# Binding the β-sheet face of HxsD with a helical minibinder

The surface covered by the binder was a stretch of β-strands and adjoining loops on the His-Xaa-Ser system protein HxsD from Sphingobacteriaceae, where hydrophobic side chains lay among polar and charged ones. All structures and binding outcomes described here were computed, and none was measured experimentally.

Target sequence: MTNFVRGSISIDADLIIIQDVLVEYKYIEEWEKGFDSFKELHVSNAMKTIVHWDIEHDIDYIFSVKENKGGILLELMVGDLTTRLNEKYNLEAQQHYVDNVLCRIKSISERLQVATKQVIYTS

Starting design, 83 residues: SEDIFDIIEDIAEEIVERFLEDNPDVDDIDEALDELVEKVMPRLLDVLEDEGITVEYDDDTLQMMVIMVVTQIWRKIRRRRRR

At the start, binder helix 3 lay across target Ile62 and Met77, helix 2 met target His42, Ser44 and Met47, and helix 1 reached target Phe4 and Arg84. Each trial edited the best design so far, called the baseline. Residues belong to the binder unless marked as the target's.

## Trial 1

With Phe5→Met/Asp30→Asn/Asp60→Thr/Met68→Leu in place, the binder was predicted to bind far better. The pose shifted. In helix 3, Leu68 kept target Ile62 but gave up target Met77 and Gly79, while Thr60 touched target Lys66 without the former salt bridge. Met5 retained target Phe4, and Asn30 retained target His42, which Leu33 and Asp34 now also engaged. Better seating of helix 2 may have contributed, although no single edit could be credited. All four entered the baseline.

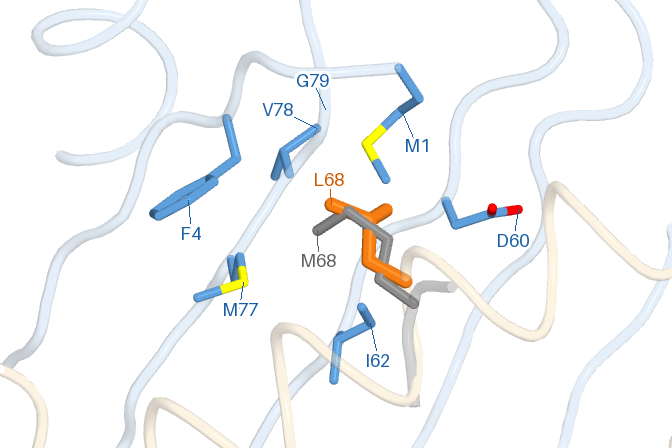
Met68→Leu, with the old side chain in gray, the new one in orange, and target residues, including Ile62, Met77 and Gly79, in blue. Here and below, any dashes link polar atoms that lie close in one sampled model; some don't hold up in repeat predictions, and the text doesn't count them.

## Trial 2

The prediction for Glu9→Asp/Tyr57→Leu/Asp58→Tyr/Leu68→His was far worse binding. Position 9 in helix 1 lost its hydrogen bond to the backbone of target Met1, and loop positions 57 and 58 released target Arg6 and Lys66. His68 exchanged target Ile62 for target Phe4 and a hydrogen bond to target Asp60, perhaps a poor trade on a largely hydrophobic patch.

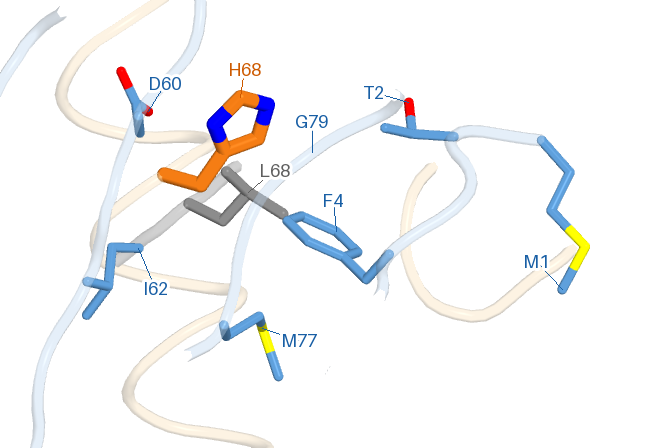
Leu68→His beside target Phe4, Asp60 and Ile62.

## Trial 3

In the model, Gln63→Trp/Gln72→Tyr rendered the binder less sticky toward the target. Both aromatic rings found partners along helix 3: Trp63 kept target Met47, and Tyr72 reached target Leu81, where glutamine had only grazed target Asp60. Ile67, however, lost target Met47, so the bulky tryptophan may have disturbed its neighbour's packing.

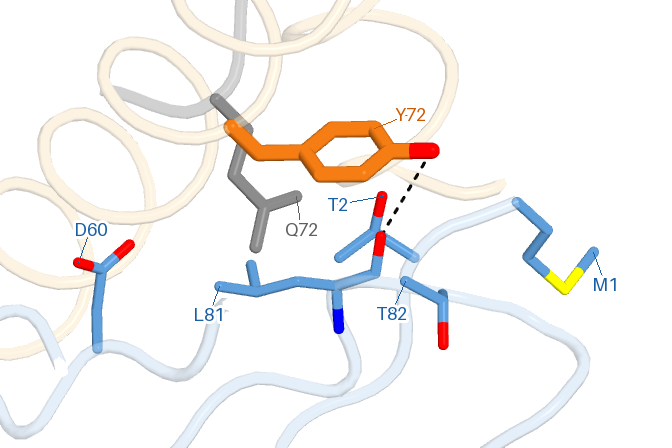
Gln72→Tyr near target Asp60 and Leu81.

## Trial 4

With Asp34→Ile/Tyr57→Ile/Met65→Gly/Leu68→Lys in place, the binder was expected to bind far worse, and it could not be placed reliably. The new contacts were therefore unknown. Glycine removed the side chain that had covered target Phe4 and Met77, and lysine introduced a charge where leucine had met target Ile62. Either could have undermined the hydrophobic centre.

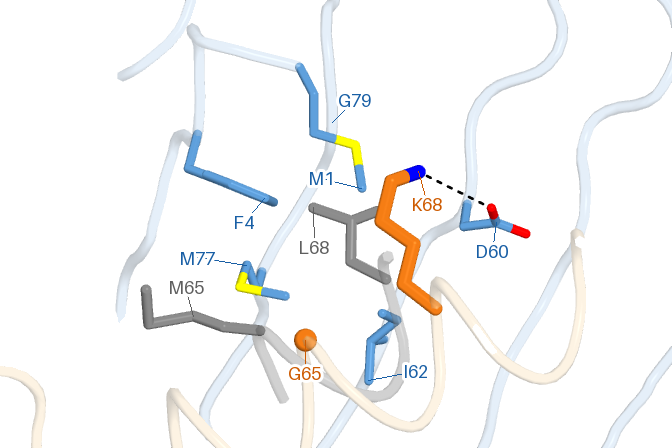
Leu68→Lys/Met65→Gly with target Phe4, Ile62 and Met77.

## Trial 5

For Glu9→Val/Asn30→Asp/Leu68→Phe/Gln72→Leu, the computed outcome was much weaker binding. Phe68 spread from target Ile62 onto neighbours including target Met77 and Leu81, and Leu72 also met target Leu81. Asp30 kept target His42, but Val9 lost the bond to target Met1. Broader packing apparently did not offset that loss, the restored charge or possible crowding.

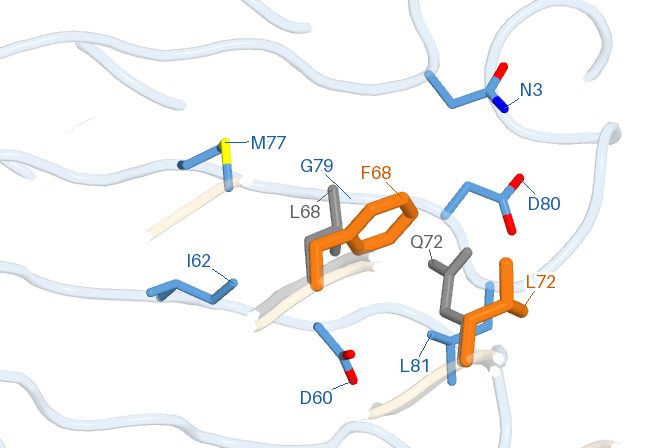
Leu68→Phe/Gln72→Leu with target Ile62, Met77, Gly79 and Leu81.

## Trial 6

Val37→Met/Tyr57→Gln/Thr61→Glu/Ile67→Val loosened the binder's modelled hold on the target. Met37 stayed on target Met47, and Glu61 formed a salt bridge with target Arg6, which Gln57 no longer touched. The shorter Val67 kept target Ile62 but lost target Met47 and Thr49, and helix 2 lost hydrogen bonds to target His42 and Ser44. These losses plausibly outweighed the new charge pair.

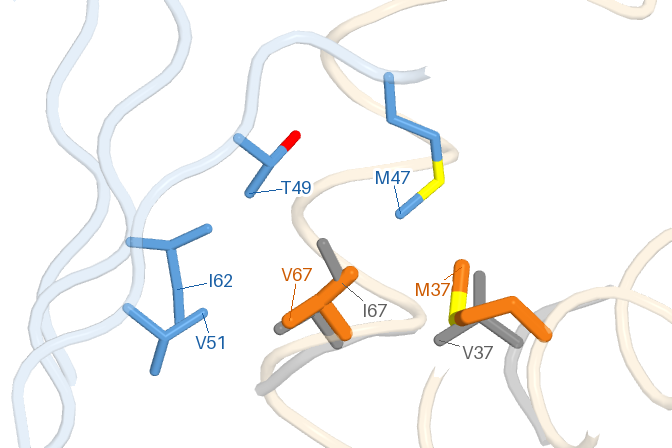
Ile67→Val/Val37→Met with target Met47, Thr49 and Ile62.

## Trial 7

Carrying Asp34→Leu/Asp58→Tyr/Thr71→Trp/Arg75→Val, the binder was predicted to bind far worse, and no trustworthy arrangement of the complex emerged. In the baseline, Asp34 had hydrogen-bonded to target His42 and Ser44, Asp58 had paired with target Lys66, and Arg75 with target Asp58 and Asp60. The more hydrophobic replacements probably suited this polar rim poorly.

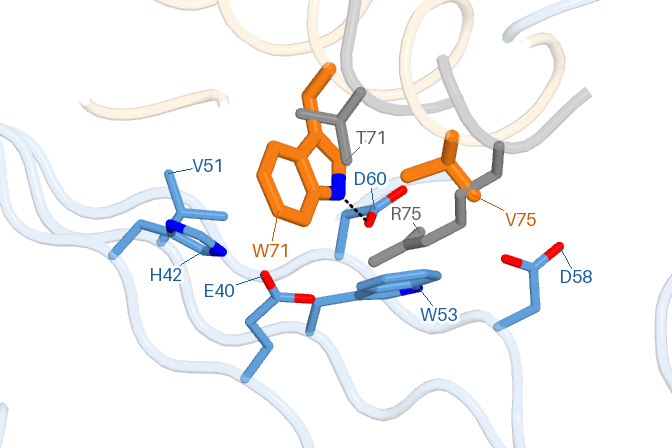
Thr71→Trp/Arg75→Val with target Trp53, Asp58 and Asp60.

## Trial 8

In short, Glu9→Val/Asn30→His/Thr60→Gln/Ile67→Asp gave worse predicted binding. His30 added a hydrogen bond to the backbone of target Val43, and Gln60 bonded to target Ser64. Against this, Val9 lost target Met1, and Asp67 left target Met47 and only brushed target Thr49 and Ile62. A carboxylate was probably a poor substitute for isoleucine on that mostly nonpolar surface.

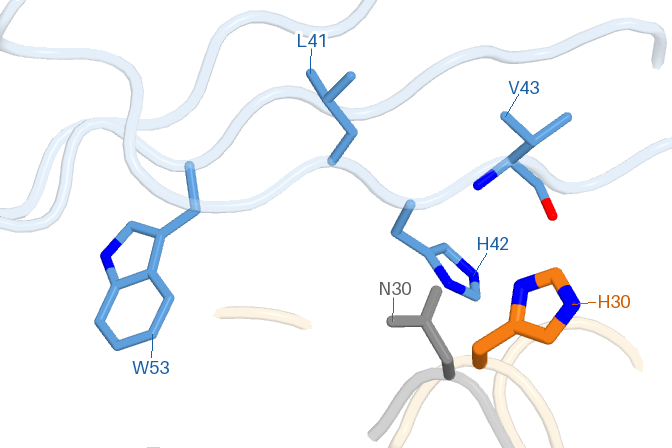
Asn30→His beside target Leu41, His42 and Val43.

## Trial 9

As modelled, Glu9→Gln/Leu33→Ile/Asp34→Glu/Met65→Gln made the binder far less sticky. Gln9 touched target Met1 without the hydrogen bond. Ile33 and Glu34 both left target His42, although Glu34 still bonded to target Ser44 and reached target Met47. Gln65 kept methionine's partners, target Phe4 and Met77, but burying a polar amide against them may have been costly.

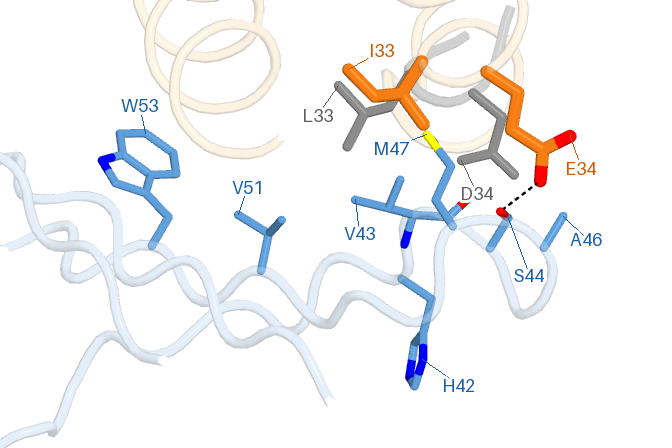
Asp34→Glu/Leu33→Ile with target His42, Ser44 and Met47.

## Trial 10

With Glu9→Pro/Leu68→Val in place, the binder was computed to bind far worse. Val68 still touched target Ile62, whereas Pro9 lost the bond to target Met1. Proline may have distorted helix 1, and the smaller valine may have filled its site less well; the two effects could not be separated.

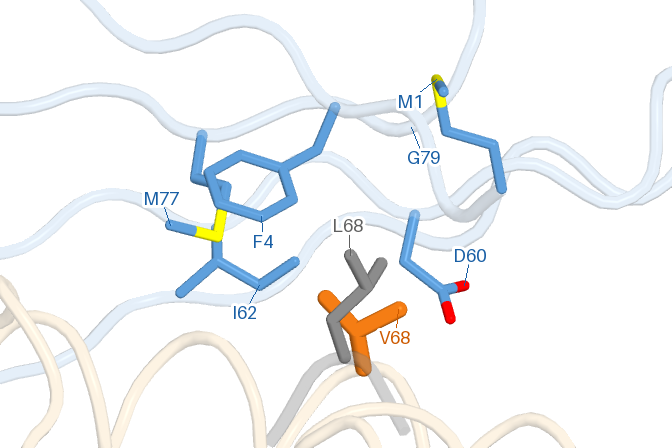
Leu68→Val among target Phe4, Ile62 and Met77.

## Trial 11

The prediction for Leu33→Tyr/Thr60→Asn/Met65→Tyr/Gln72→Ile was much poorer binding, with the binder's position left uncertain. Leu33 had rested on target His42, and Met65 on target Phe4 and Met77. Rigid tyrosine rings may not have fitted where these aliphatic chains had, but no dependable new contacts were available to test this.

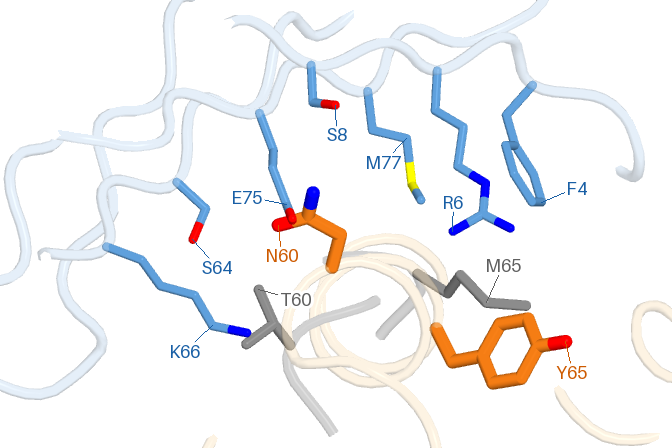
Thr60→Asn/Met65→Tyr, with the variant laid onto the baseline pose, near target Phe4, Lys66 and Met77.

## Trial 12

In the model, Asp28→Asn/Thr71→Lys rendered the binder stickier toward the target. Threonine had simply touched target Asp60, whereas Lys71 formed a salt bridge with it and also lay against target Val51. In the loop before helix 2, Asn28 removed a negative charge near target Glu40. Both edits plausibly suited these acidic sites, despite lost bonds from Asn30 to target His42 and Arg79 to target Asp58. Both were carried forward.

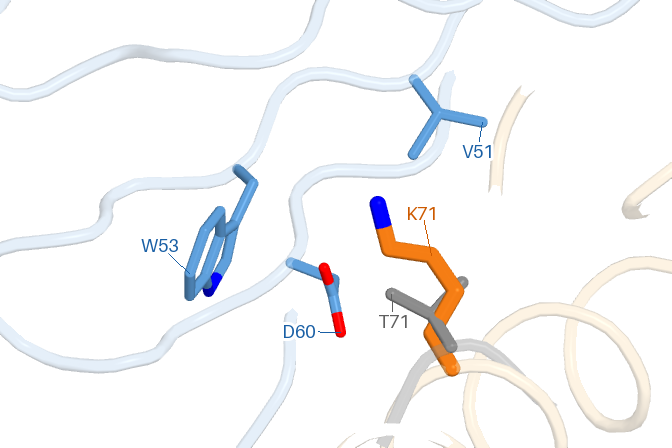
Thr71→Lys with target Val51, Trp53 and Asp60.

## Trial 13

With Asp6→Asn/Asp34→Glu/Lys39→Leu in place, the binder was predicted to bind better. The longer Glu34 gave up target His42 but added packing to its hydrogen bond with target Ser44. Position 6 still only skimmed target Met1, and position 39 made no lasting contact. Elsewhere, Glu2 gained target Met1 and Leu68 gained target Gly79, while Thr61 lost its bond to target Arg6. Glu34 had also appeared in the unfavorable trial 9, so its share was uncertain. All three edits joined the baseline.

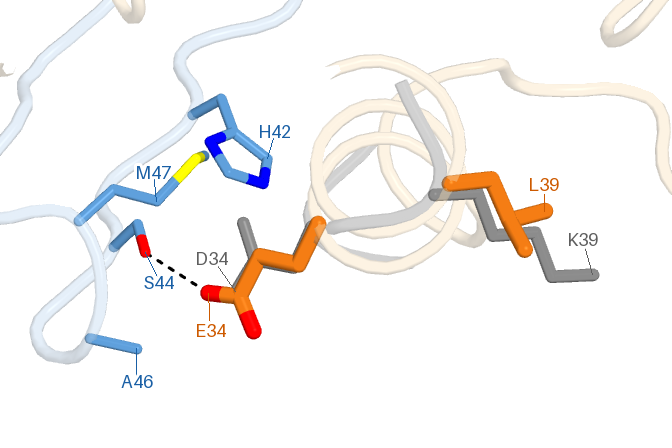
Asp34→Glu/Lys39→Leu with target His42, Ser44 and Met47.

## Trial 14

For Asp27→Glu/Arg81→Leu, the computed outcome was essentially no change in binding. Neither the loop position nor the one near the end of helix 3 engaged the target before or after. Leu68 lost contact with target Asp60 at no evident cost, and the baseline was retained.

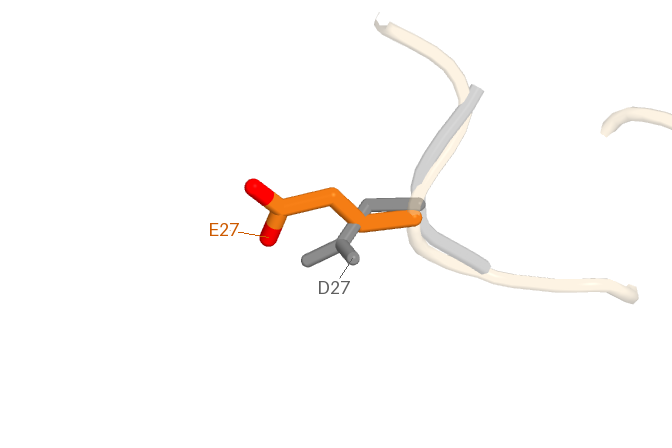
Asp27→Glu, with no target residue close enough to draw.

## Trial 15

Asp50→Glu/Glu51→Arg left the binder's modelled hold about the same. These helix 2 positions stayed outside the interface, which probably explains why even a charge reversal was tolerated. Thr61 regained its bond to target Arg6, and Leu68 lost target Asp60. The edits were not kept.

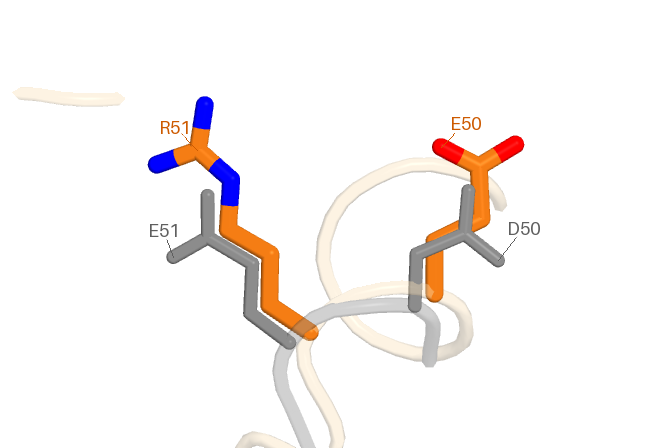
Asp50→Glu/Glu51→Arg, with no target residue within drawing range.

## Trial 16

Carrying Asn30→Asp/Glu34→Asp/Arg79→Ser, the binder was expected to bind worse. Asn30 had hydrogen-bonded to the backbone of target Glu40 and Leu41; Asp30 stayed on target His42 but brought a like charge near target Glu40. Asp34 traded packing on target Ser44 for a bond to target His42, and Ser79 lost the baseline's salt bridge with target Asp58. A poorer charge match was a likely cause.

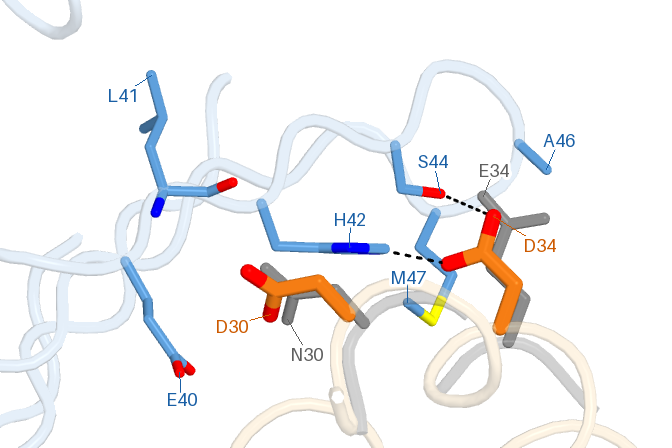
Glu34→Asp/Asn30→Asp with target Glu40, His42 and Ser44.

## Trial 17

In short, Glu9→Asp/Tyr57→Phe gave far worse predicted binding. Glu9 had touched target Met1 and hydrogen-bonded to target Thr2, and the shorter aspartate held neither. Phe57, lacking only a hydroxyl, lost target Arg6. The pose shifted, with Glu2 and Met5 also losing contacts and Asp58 pairing with target Arg6. Glutamate's reach, tyrosine's hydroxyl or both may thus have helped to position the binder.

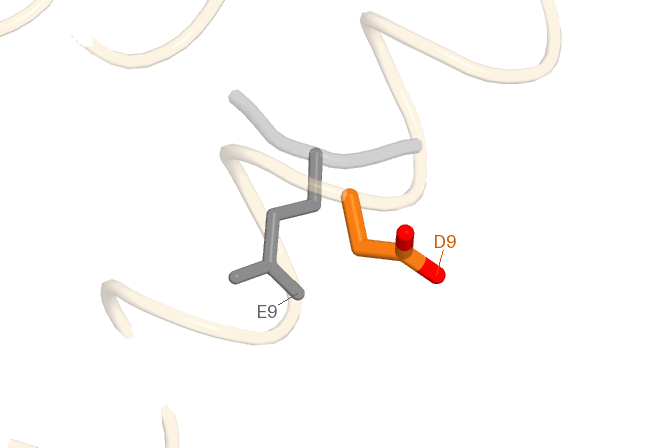
Glu9→Asp, with the old binder laid onto the new pose and no target residue close enough to draw.

## Trial 18

As modelled, Asp59→Leu/Ile73→Thr made the binder neither appreciably more nor less sticky. Although both positions lay in helix 3, neither held the target in either form. Leu68 lost its contact with target Gly79, and the baseline stood.

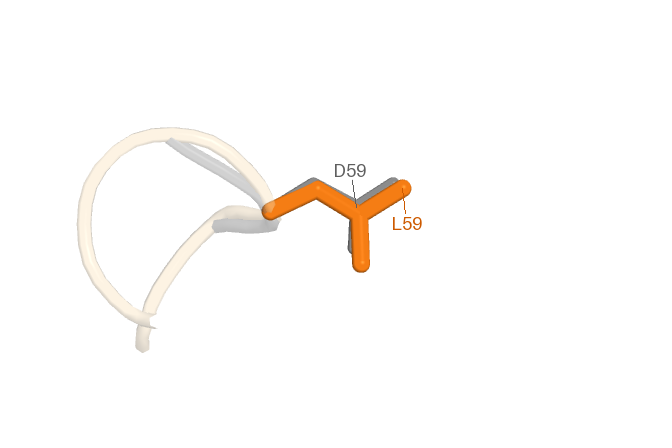
Asp59→Leu, with no target residue near enough to show.

## Trial 19

With Asp3→Glu/Asp59→Leu in place, the binder was predicted to bind about as well as before. Neither position made a persistent contact before or after, and the return of Thr61's hydrogen bond to target Arg6 brought no clear benefit. These edits were not carried forward.

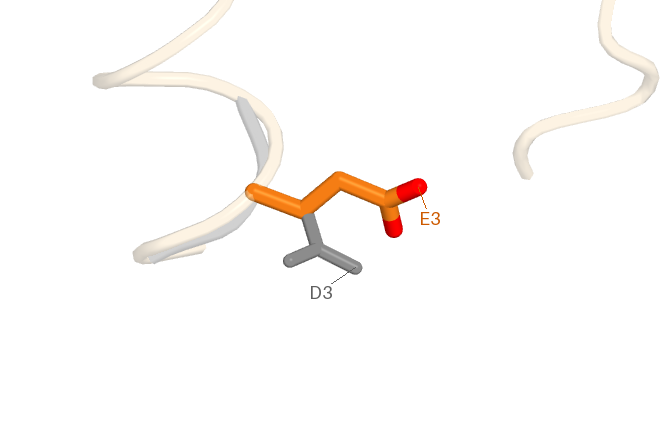
Asp3→Glu, with no target residue within drawing range.

## The best design and what the predictions favored

The best design combined the edits of trials 1, 12 and 13. It was predicted to bind far better than the start, with a confidently modelled interface.

Final sequence: SEDIMNIIEDIAEEIVERFLEDNPDVDNINEALEELVELVMPRLLDVLEDEGITVEYDDTTLQMMVILVVKQIWRKIRRRRRR

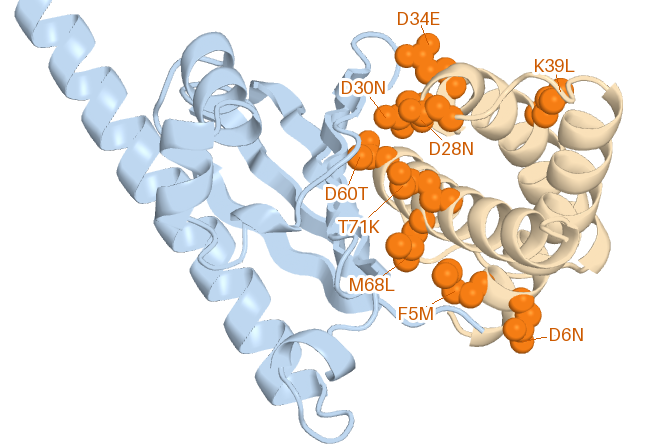
The final complex, with the target in pale blue, the binder in pale orange, and side chains that differ from the start as orange spheres.

Because every trial combined edits, preferences at single positions remain inferences. The predictions favored a nonpolar, non-aromatic centre on helix 3, with Met64, Met65, Ile67 and Leu68 covering target Phe4, Met47, Ile62 and Met77. Met64 was never varied, but every trial that replaced one of the other three fared worse, whether the substitute was polar, smaller or aromatic.

Around this centre, the predictions favored long cationic side chains (Lys71, Arg75 and Arg79) facing target Asp58 and Asp60, neutral amides (Asn28 and Asn30) near target Glu40, and a hydrogen-bonding Glu34 at target Ser44. They also favored keeping the long Glu9 at the target's N-terminus, Tyr57 against target Arg6, and Asp58 opposite target Lys66. Trials confined to positions outside the interface changed little. The changes to avoid, on these predictions, were polarity or rings in the centre, negative charge beside target Glu40, and shorter or nonpolar replacements for the polar anchors at the rim.